Designing a minibinder against a YbaB/EbfC protein

A lone tryptophan stands out on the helical surface of this target, a YbaB/EbfC DNA-binding family protein from Pseudonocardiaceae. The binder has 93 residues and four helices. All structures and binding outcomes here are computed estimates, and none has been measured.

Target sequence: MTDPLANVQRLVDDWERDAEEKAARYESMRQEVERISITASAANGAVSVTVGPNGIPNAVSMTDGVSRLRPEQIAAAVMEAMGKAQAGYPAELARIVGGTVGPTPSGQHIVAVAERNFPQPEPDDRPAAPPRRRPGDDGDFTDDSFLR

Starting binder: SDDEEEEMIESFVDVVRLFLGGDNDDEMDLLNSVLLDIMRKASKKEKKAMRKGKREVEELLDEVIQNQPFGLVRELMQLILRVLKYMIKVGKQ

Folding the sequences together gives this model.
Amino acid sequence: MTDPLANVQRLVDDWERDAEEKAARYESMRQEVERISITASAANGAVSVTVGPNGIPNAVSMTDGVSRLRPEQIAAAVMEAMGKAQAGYPAELARIVGGTVGPTPSGQHIVAVAERNFPQPEPDDRPAAPPRRRPGDDGDFTDDSFLR
Amino acid sequence: SDDEEEEMIESFVDVVRLFLGGDNDDEMDLLNSVLLDIMRKASKKEKKAMRKGKREVEELLDEVIQNQPFGLVRELMQLILRVLKYMIKVGKQ
């Protein structure tokens, strides 16, 4: 017969012993997340937006192609490019989490938060935009499926 | 109240499972029952300290998950461990 308090003490001691190794895997994850850089474009490449950690935009670039756009079209292109770049963030985070901390409950929770913050429009059963199979409706990047 | 203490301990144990304990339901059930017993027998001052520690854990958890790209996980684990050690110390008195 064992003392329940003594058993909990042993659990906590074991967790403390393992905590440094777990923290090291999370530090590796943090370092890779810090290097995230996702760029997307709109207006036929005339406007590009880059996002970094947490999907925060950190660069906007434009080509001479913007000279053919009205100011409101340029603004819309920035928002479109930013949304596209942000939509790629959860997938990039999921790859990093899987490669560092693996399929742990905390890793899955972290990715789920990013998916809530940057929901991807899922293509439906019809043609959908990339990364979907074919341009449908018929934008070249919108194709079949709404769900992934 | 006793229901509030039960909910407090259950939510704290959920955080322990997430970052320290993992998939062992028997260990989490044992932890929950022991910590709840400790809290129910604790003095008013000790209960206040336990609630404060749990709030600090929840606040740091929010920073780790929602506001920070994971830079504070070591600190969160250490804070969880400190709260656990305090509760065990109270249980040994």

Each candidate is made from the current lead, initially the starting binder, and compared with it. Replacements are always in the binder.

What happens when Ile88 to Ala is made in helix 4?

Result: Predicted affinity is about the same, so the current lead stays. Isoleucine rests against target Leu5, Val8, Gln9 and Val12, whereas alanine only grazes Leu5 and Gln9. New packing elsewhere may compensate.

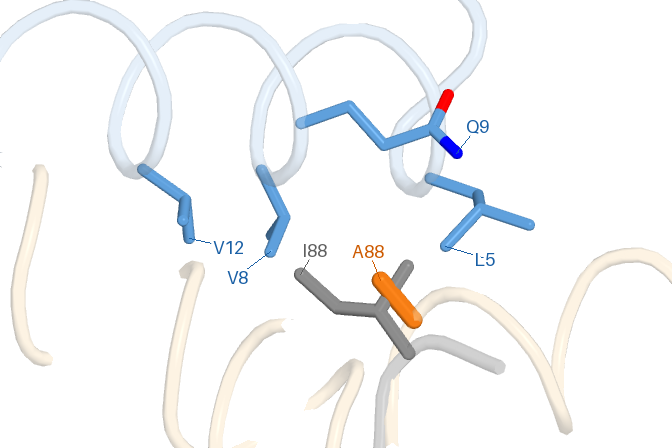
Ile88 to Ala, with the old side chain gray, the new one orange, and target Leu5, Val8, Gln9 and Val12 blue. These views use one predicted model apiece and draw its polar contacts as dashes; a bond that most other predictions lack is treated as absent in the text.

How does a candidate fare with Leu20 to Asp in helix 1, plus Gly71 to Gln and Gly91 to Phe in helix 4?

Result: It underperforms in silico and is dropped. Phe91 reaches target Leu5, but the pose shifts, and binder positions 20, 28 and 31 all leave the target's tryptophan, Trp15. Charged aspartate plausibly suits that ring poorly, though its effect is not isolated.

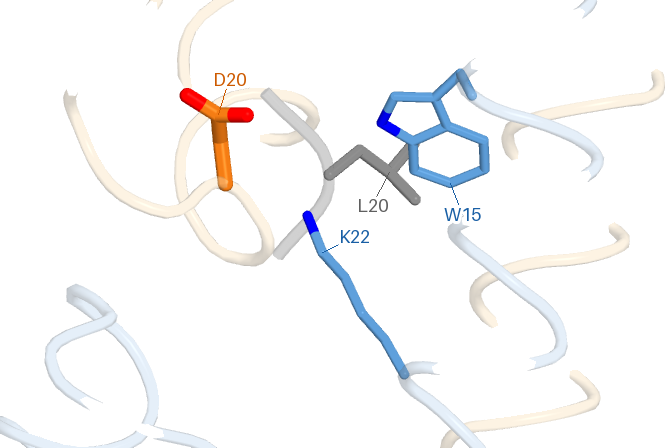
Leu20 to Asp, with target Trp15 and Lys22.

What follows from Leu30 to Phe, Ile65 to Val, Leu81 to Ile and Ile88 to Leu, across helices 2 to 4?

Result: Predicted affinity hardly moves, and the current lead stands. Phe30 adds target Asn7 to its contacts, while Val65 gives up target His109 and Ile110, and Leu88 loses target Leu5. Every side chain stays hydrophobic, which may explain the tolerance.

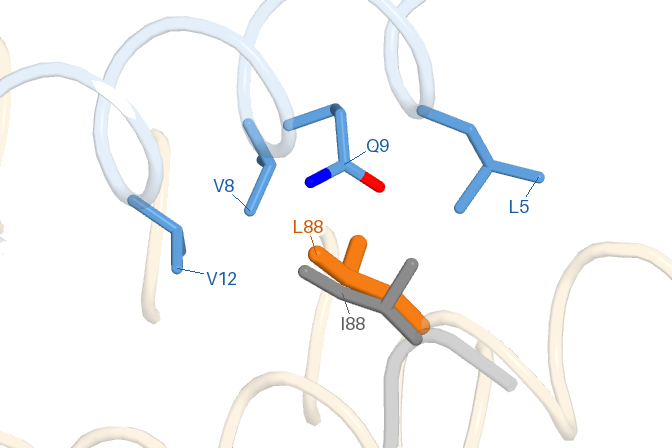
Ile88 to Leu, with target Leu5, Val8, Gln9 and Val12.

What about Leu20 to Val, Glu27 to Gln, Ile65 to Val and Met77 to Phe, one in each helix?

Result: The candidate performs much like the current lead in silico and is set aside. Val20 and Gln27 preserve contact with target Trp15 and Leu11, respectively. Val65 loses target Ile110, and Phe77 trades target Ala23 for Tyr26.

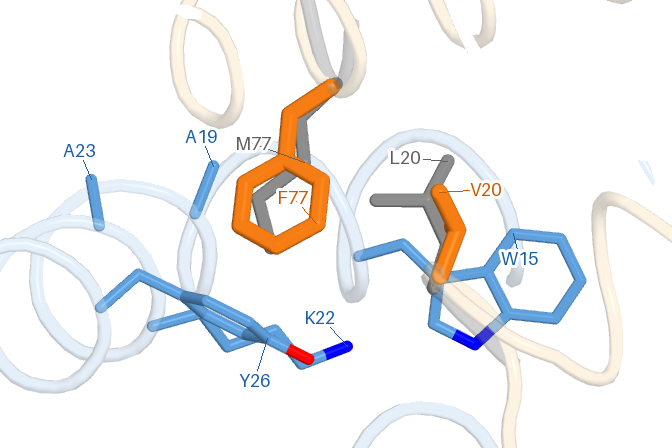
Met77 to Phe and Leu20 to Val, with target Trp15, Lys22, Ala23 and Tyr26.

What does Phe70 to Ser do in helix 4?

Result: Predicted affinity is essentially unchanged, and the replacement is not kept. Small, polar serine abandons target Met29, Val33 and Ile110. Binder Pro69 now meets target Arg30 and Val33, perhaps covering for the missing ring.

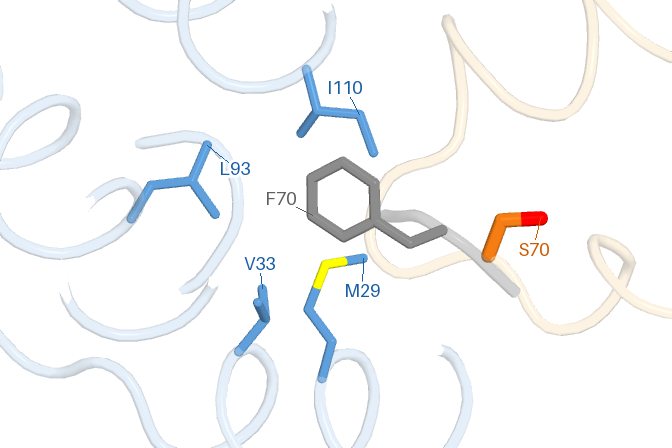
Phe70 to Ser, with target Met29, Val33, Leu93 and Ile110.

How do Glu58 to Met and Leu61 to Ala in helix 3 combine with Met77 to Leu in helix 4?

Result: Predicted affinity is higher, making this the current lead. Positions 58 and 61 have no lasting target contact, and Leu77 lies against target Lys22 and Ala23 as methionine did. Elsewhere, binder Gln68 gains a hydrogen bond to the backbone of target Ile110, Phe70 reaches target Arg30, and Leu81 reaches target Trp15. The binder may seat better, but no single replacement can be credited.

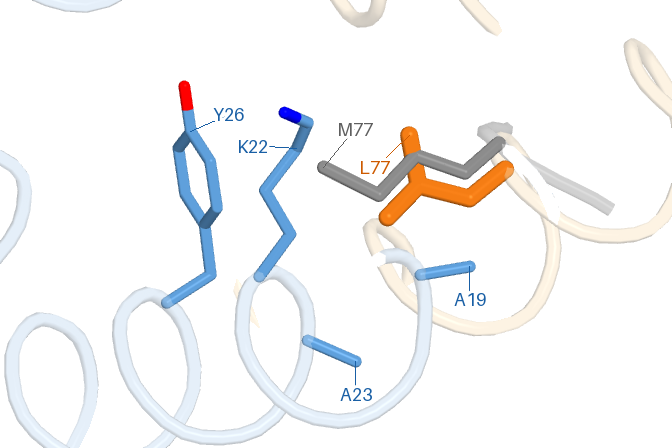
Met77 to Leu, with target Ala19, Lys22, Ala23 and Tyr26.

What comes of Pro69 to Asp, in the loop before helix 4?

Result: This candidate outperforms the current lead in silico and replaces it. Neither residue touches the target consistently, so contacts do not explain the gain. Aspartate often stabilizes the start of a helix, which is one possibility.

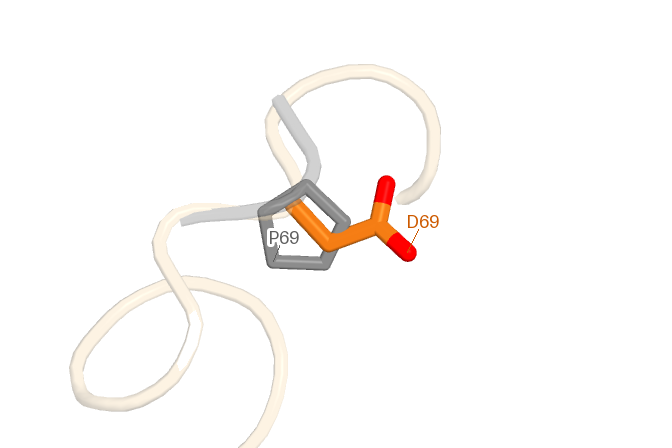
Pro69 to Asp, with no target residue near enough to draw.

What is the effect of Gly22 to Tyr in a loop, with Leu81 to Arg and Lys92 to Thr in helix 4?

Result: Predicted affinity is lower, and the current lead remains. Tyr22 packs against target Thr104 and Pro105. Arg81 forms a salt bridge with target Glu16 but loses Trp15, and Thr92 exchanges a hydrogen bond to target Gln9 for contact with Leu5. The losses may outweigh the new charge pair.

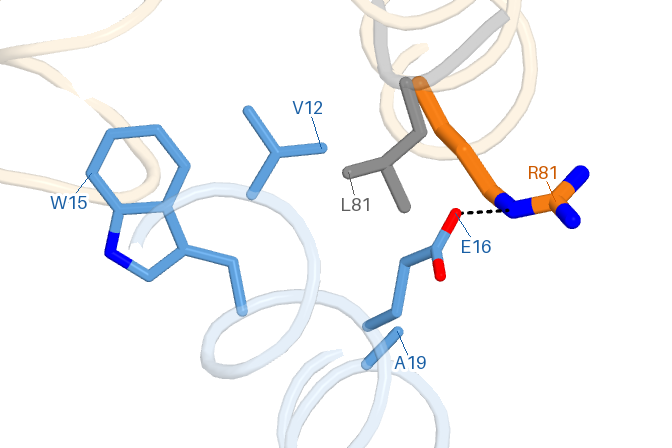
Leu81 to Arg, with target Val12, Trp15, Glu16 and Ala19.

How does Glu75 to Pro play out in helix 4?

Result: There is no clear change in predicted affinity, so Glu75 stays. Proline can disrupt a helix, but neither residue here makes a lasting target contact.

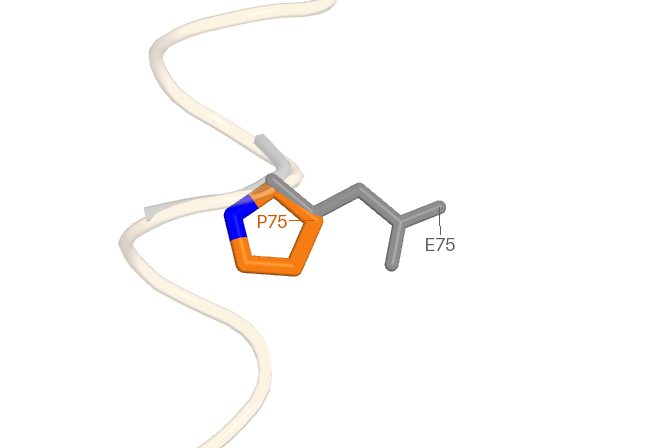
Glu75 to Pro, with no target residue near enough to draw.

What happens with Leu18 to Ile, Phe19 to Ala and Leu20 to Ile in helix 1, plus Phe70 to Leu in helix 4?

Result: Predicted affinity is far lower, and the candidate is discarded. Ile18 loses target Pro105 and some hydrogen bonding to Ser106, and Ala19 no longer packs against that serine. Ile20 still touches target Trp15 but loses its backbone hydrogen bond there and its contact with Lys22. Leu70 lets go of target Ile110. Since serine was tolerated at 70 in an earlier lead, suspicion falls on helix 1.

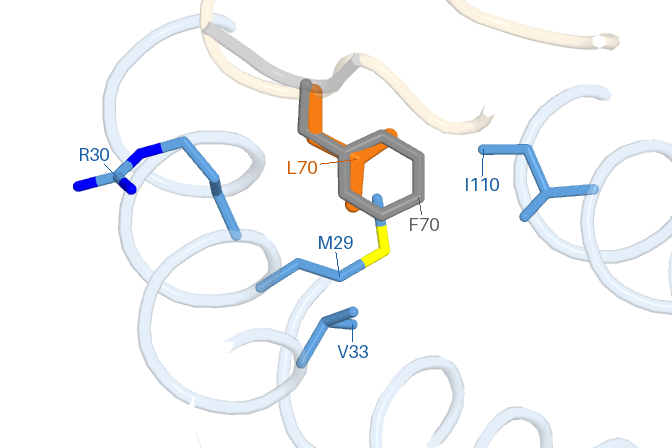
Phe70 to Leu, with the old binder overlaid on the new pose, beside target Met29, Arg30, Val33 and Ile110.

How does the binder respond to Leu30 to Ala in helix 2, with Leu77 to Arg and Lys85 to Gln in helix 4?

Result: It underperforms in silico by a wide margin and is dropped. Ala30 gives up leucine's packing against target Pro4 and Val8. Arg77 loses target Ala23 and puts a positive charge beside target Lys22, while binder Leu81 leaves target Trp15. Gln85 swaps a salt bridge to target Glu16 for hydrogen bonds to Gln9 and Glu16. Lost hydrophobic packing is a likely cause.

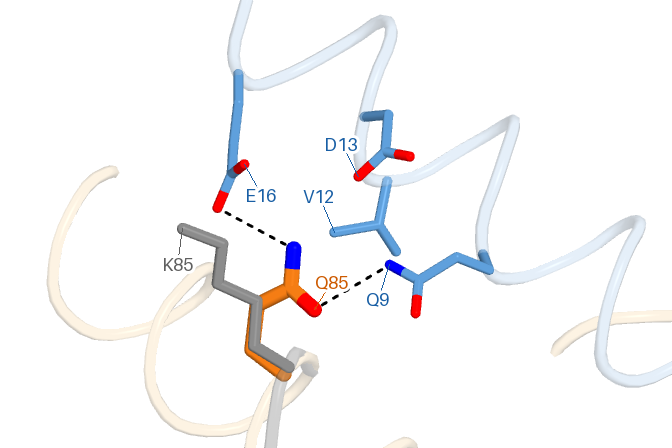
Lys85 to Gln, with target Gln9, Val12, Asp13 and Glu16.

What about Leu18 to Tyr, Ile38 to Thr, Gln66 to Met and Leu81 to Met, one in each helix?

Result: The candidate has lower predicted affinity and is not kept. Tyr18 retains leucine's packing but loses the backbone-to-backbone hydrogen bond with target Ser106. Thr38 no longer grazes target Leu5, Met66 forfeits a hydrogen bond to target Arg116, and Met81 trades target Trp15 for Val12. Any of these could contribute.

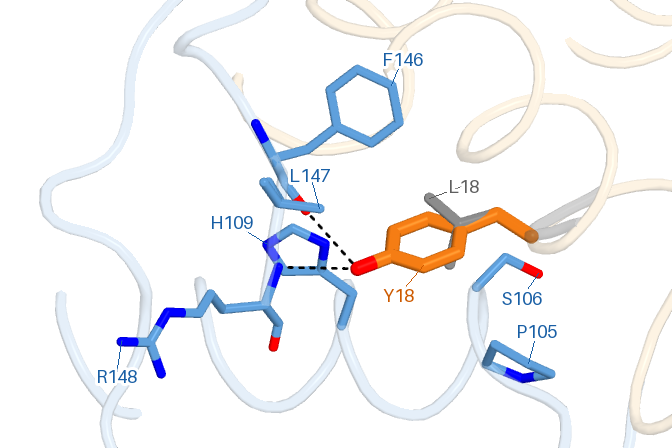
Leu18 to Tyr, with the old binder overlaid on the new pose, beside target Pro105, Ser106 and His109.

What follows from Met8 to Phe and Gly21 to Ala in helix 1, Glu27 to Gln in helix 2, and Asn67 to Gly in helix 3?

Result: It outperforms in silico and becomes the current lead. Ala21 brings a methyl group against target Trp15, which glycine only brushed, although binder Leu20 loses its backbone hydrogen bond there. Gln27 stays on target Leu11, Gly67 still grazes target Asn54, and position 8 remains off the interface. The added packing may help, but it is not tested alone.

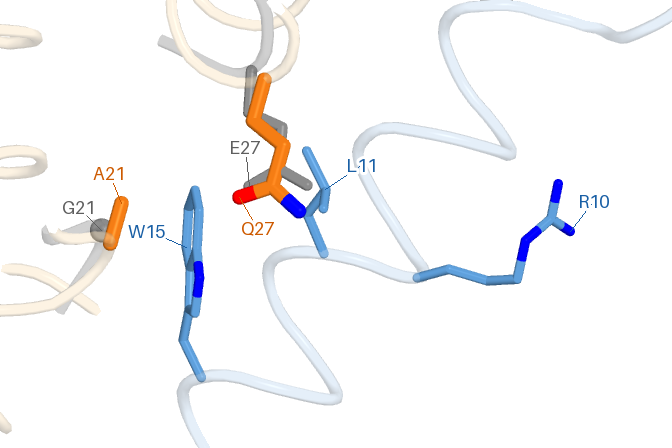
Glu27 to Gln and Gly21 to Ala, with target Arg10, Leu11 and Trp15.

How do Met28 to Phe in helix 2, Gln68 to Leu in a loop and Phe70 to Tyr in helix 4 fare together?

Result: Predicted affinity is lower, so the current lead holds. Both new rings keep their predecessors' contacts. Leu68 moves from target Val113 to Asn54, and its nonpolar side chain cannot supply glutamine's hydrogen bond to the backbone of target Ile110, a plausible cost.

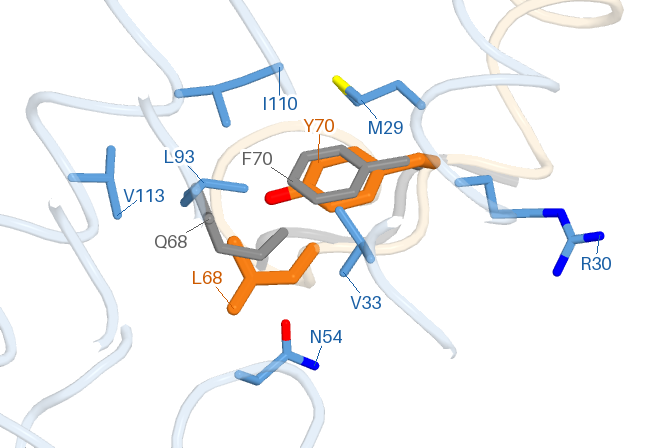
Phe70 to Tyr and Gln68 to Leu, with target Met29, Val33, Asn54, Ile110 and Val113.

What comes of Leu30 to Glu in helix 2, Gly67 to Phe in helix 3, and Leu77 to Ile and Leu81 to Ser in helix 4?

Result: This candidate underperforms in silico and is set aside. Glu30, Phe67 and Ser81 form hydrogen bonds with target Asn7, Asn54 and Glu16, respectively, and Ile77 adds target Ala19. However, position 30 stops packing against target Pro4 and Val8, and positions 81 and 84 leave target Trp15. The polar contacts seem a poor substitute.

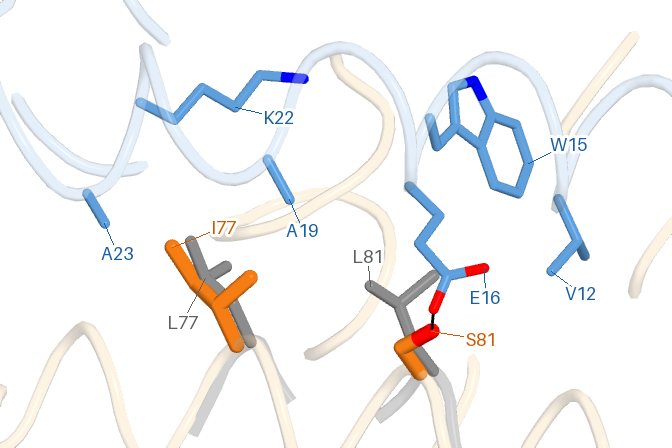
Leu77 to Ile and Leu81 to Ser, with target Trp15, Glu16, Ala19, Lys22 and Ala23.

What does Lys85 to Val do in helix 4?

Result: Predicted affinity stays about level, and the current lead is retained. Uncharged valine loses the salt bridge to target Glu16, suggesting that this pair contributes little.

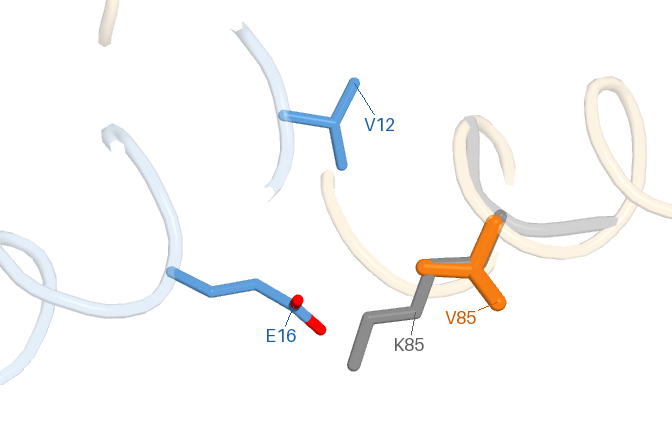
Lys85 to Val, with target Val12 and Glu16.

The best design carries Phe8, Ala21, Gln27, Met58, Ala61, Gly67, Asp69 and Leu77. Its modelled interface is confident, and its predicted affinity is far higher than the starting binder's.

Final binder: SDDEEEEFIESFVDVVRLFLAGDNDDQMDLLNSVLLDIMRKASKKEKKAMRKGKREVMELADEVIQGQDFGLVRELLQLILRVLKYMIKVGKQ

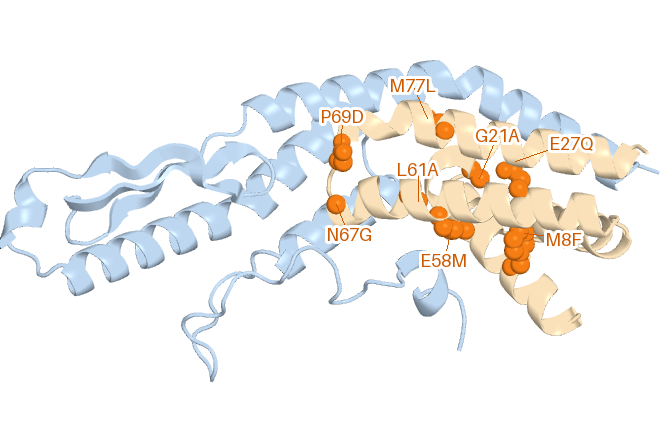
The final complex, with the target pale blue, the binder pale orange, and side chains changed from the start as orange spheres.

The predictions favor surrounding target Trp15 with nonpolar side chains, here binder Val16, Leu20, Ala21, Met28, Leu31, Leu81 and Leu84. They also favor a sizeable hydrophobic residue at binder position 30, against target Pro4 and Val8, and leucine at 77, beside target Lys22 and Ala23. Binder Leu18 and Phe19 appear worth keeping near target Ser106, as does Gln68 for its hydrogen bond to the backbone of target Ile110.

Binder positions 70, 85 and 88 each tolerate a smaller side chain, while Asp69 shows that a residue outside the interface can raise predicted affinity. The predictions argue against charged or polar residues at binder positions 20, 30, 77 and 81, though these were tried only in combination with other replacements.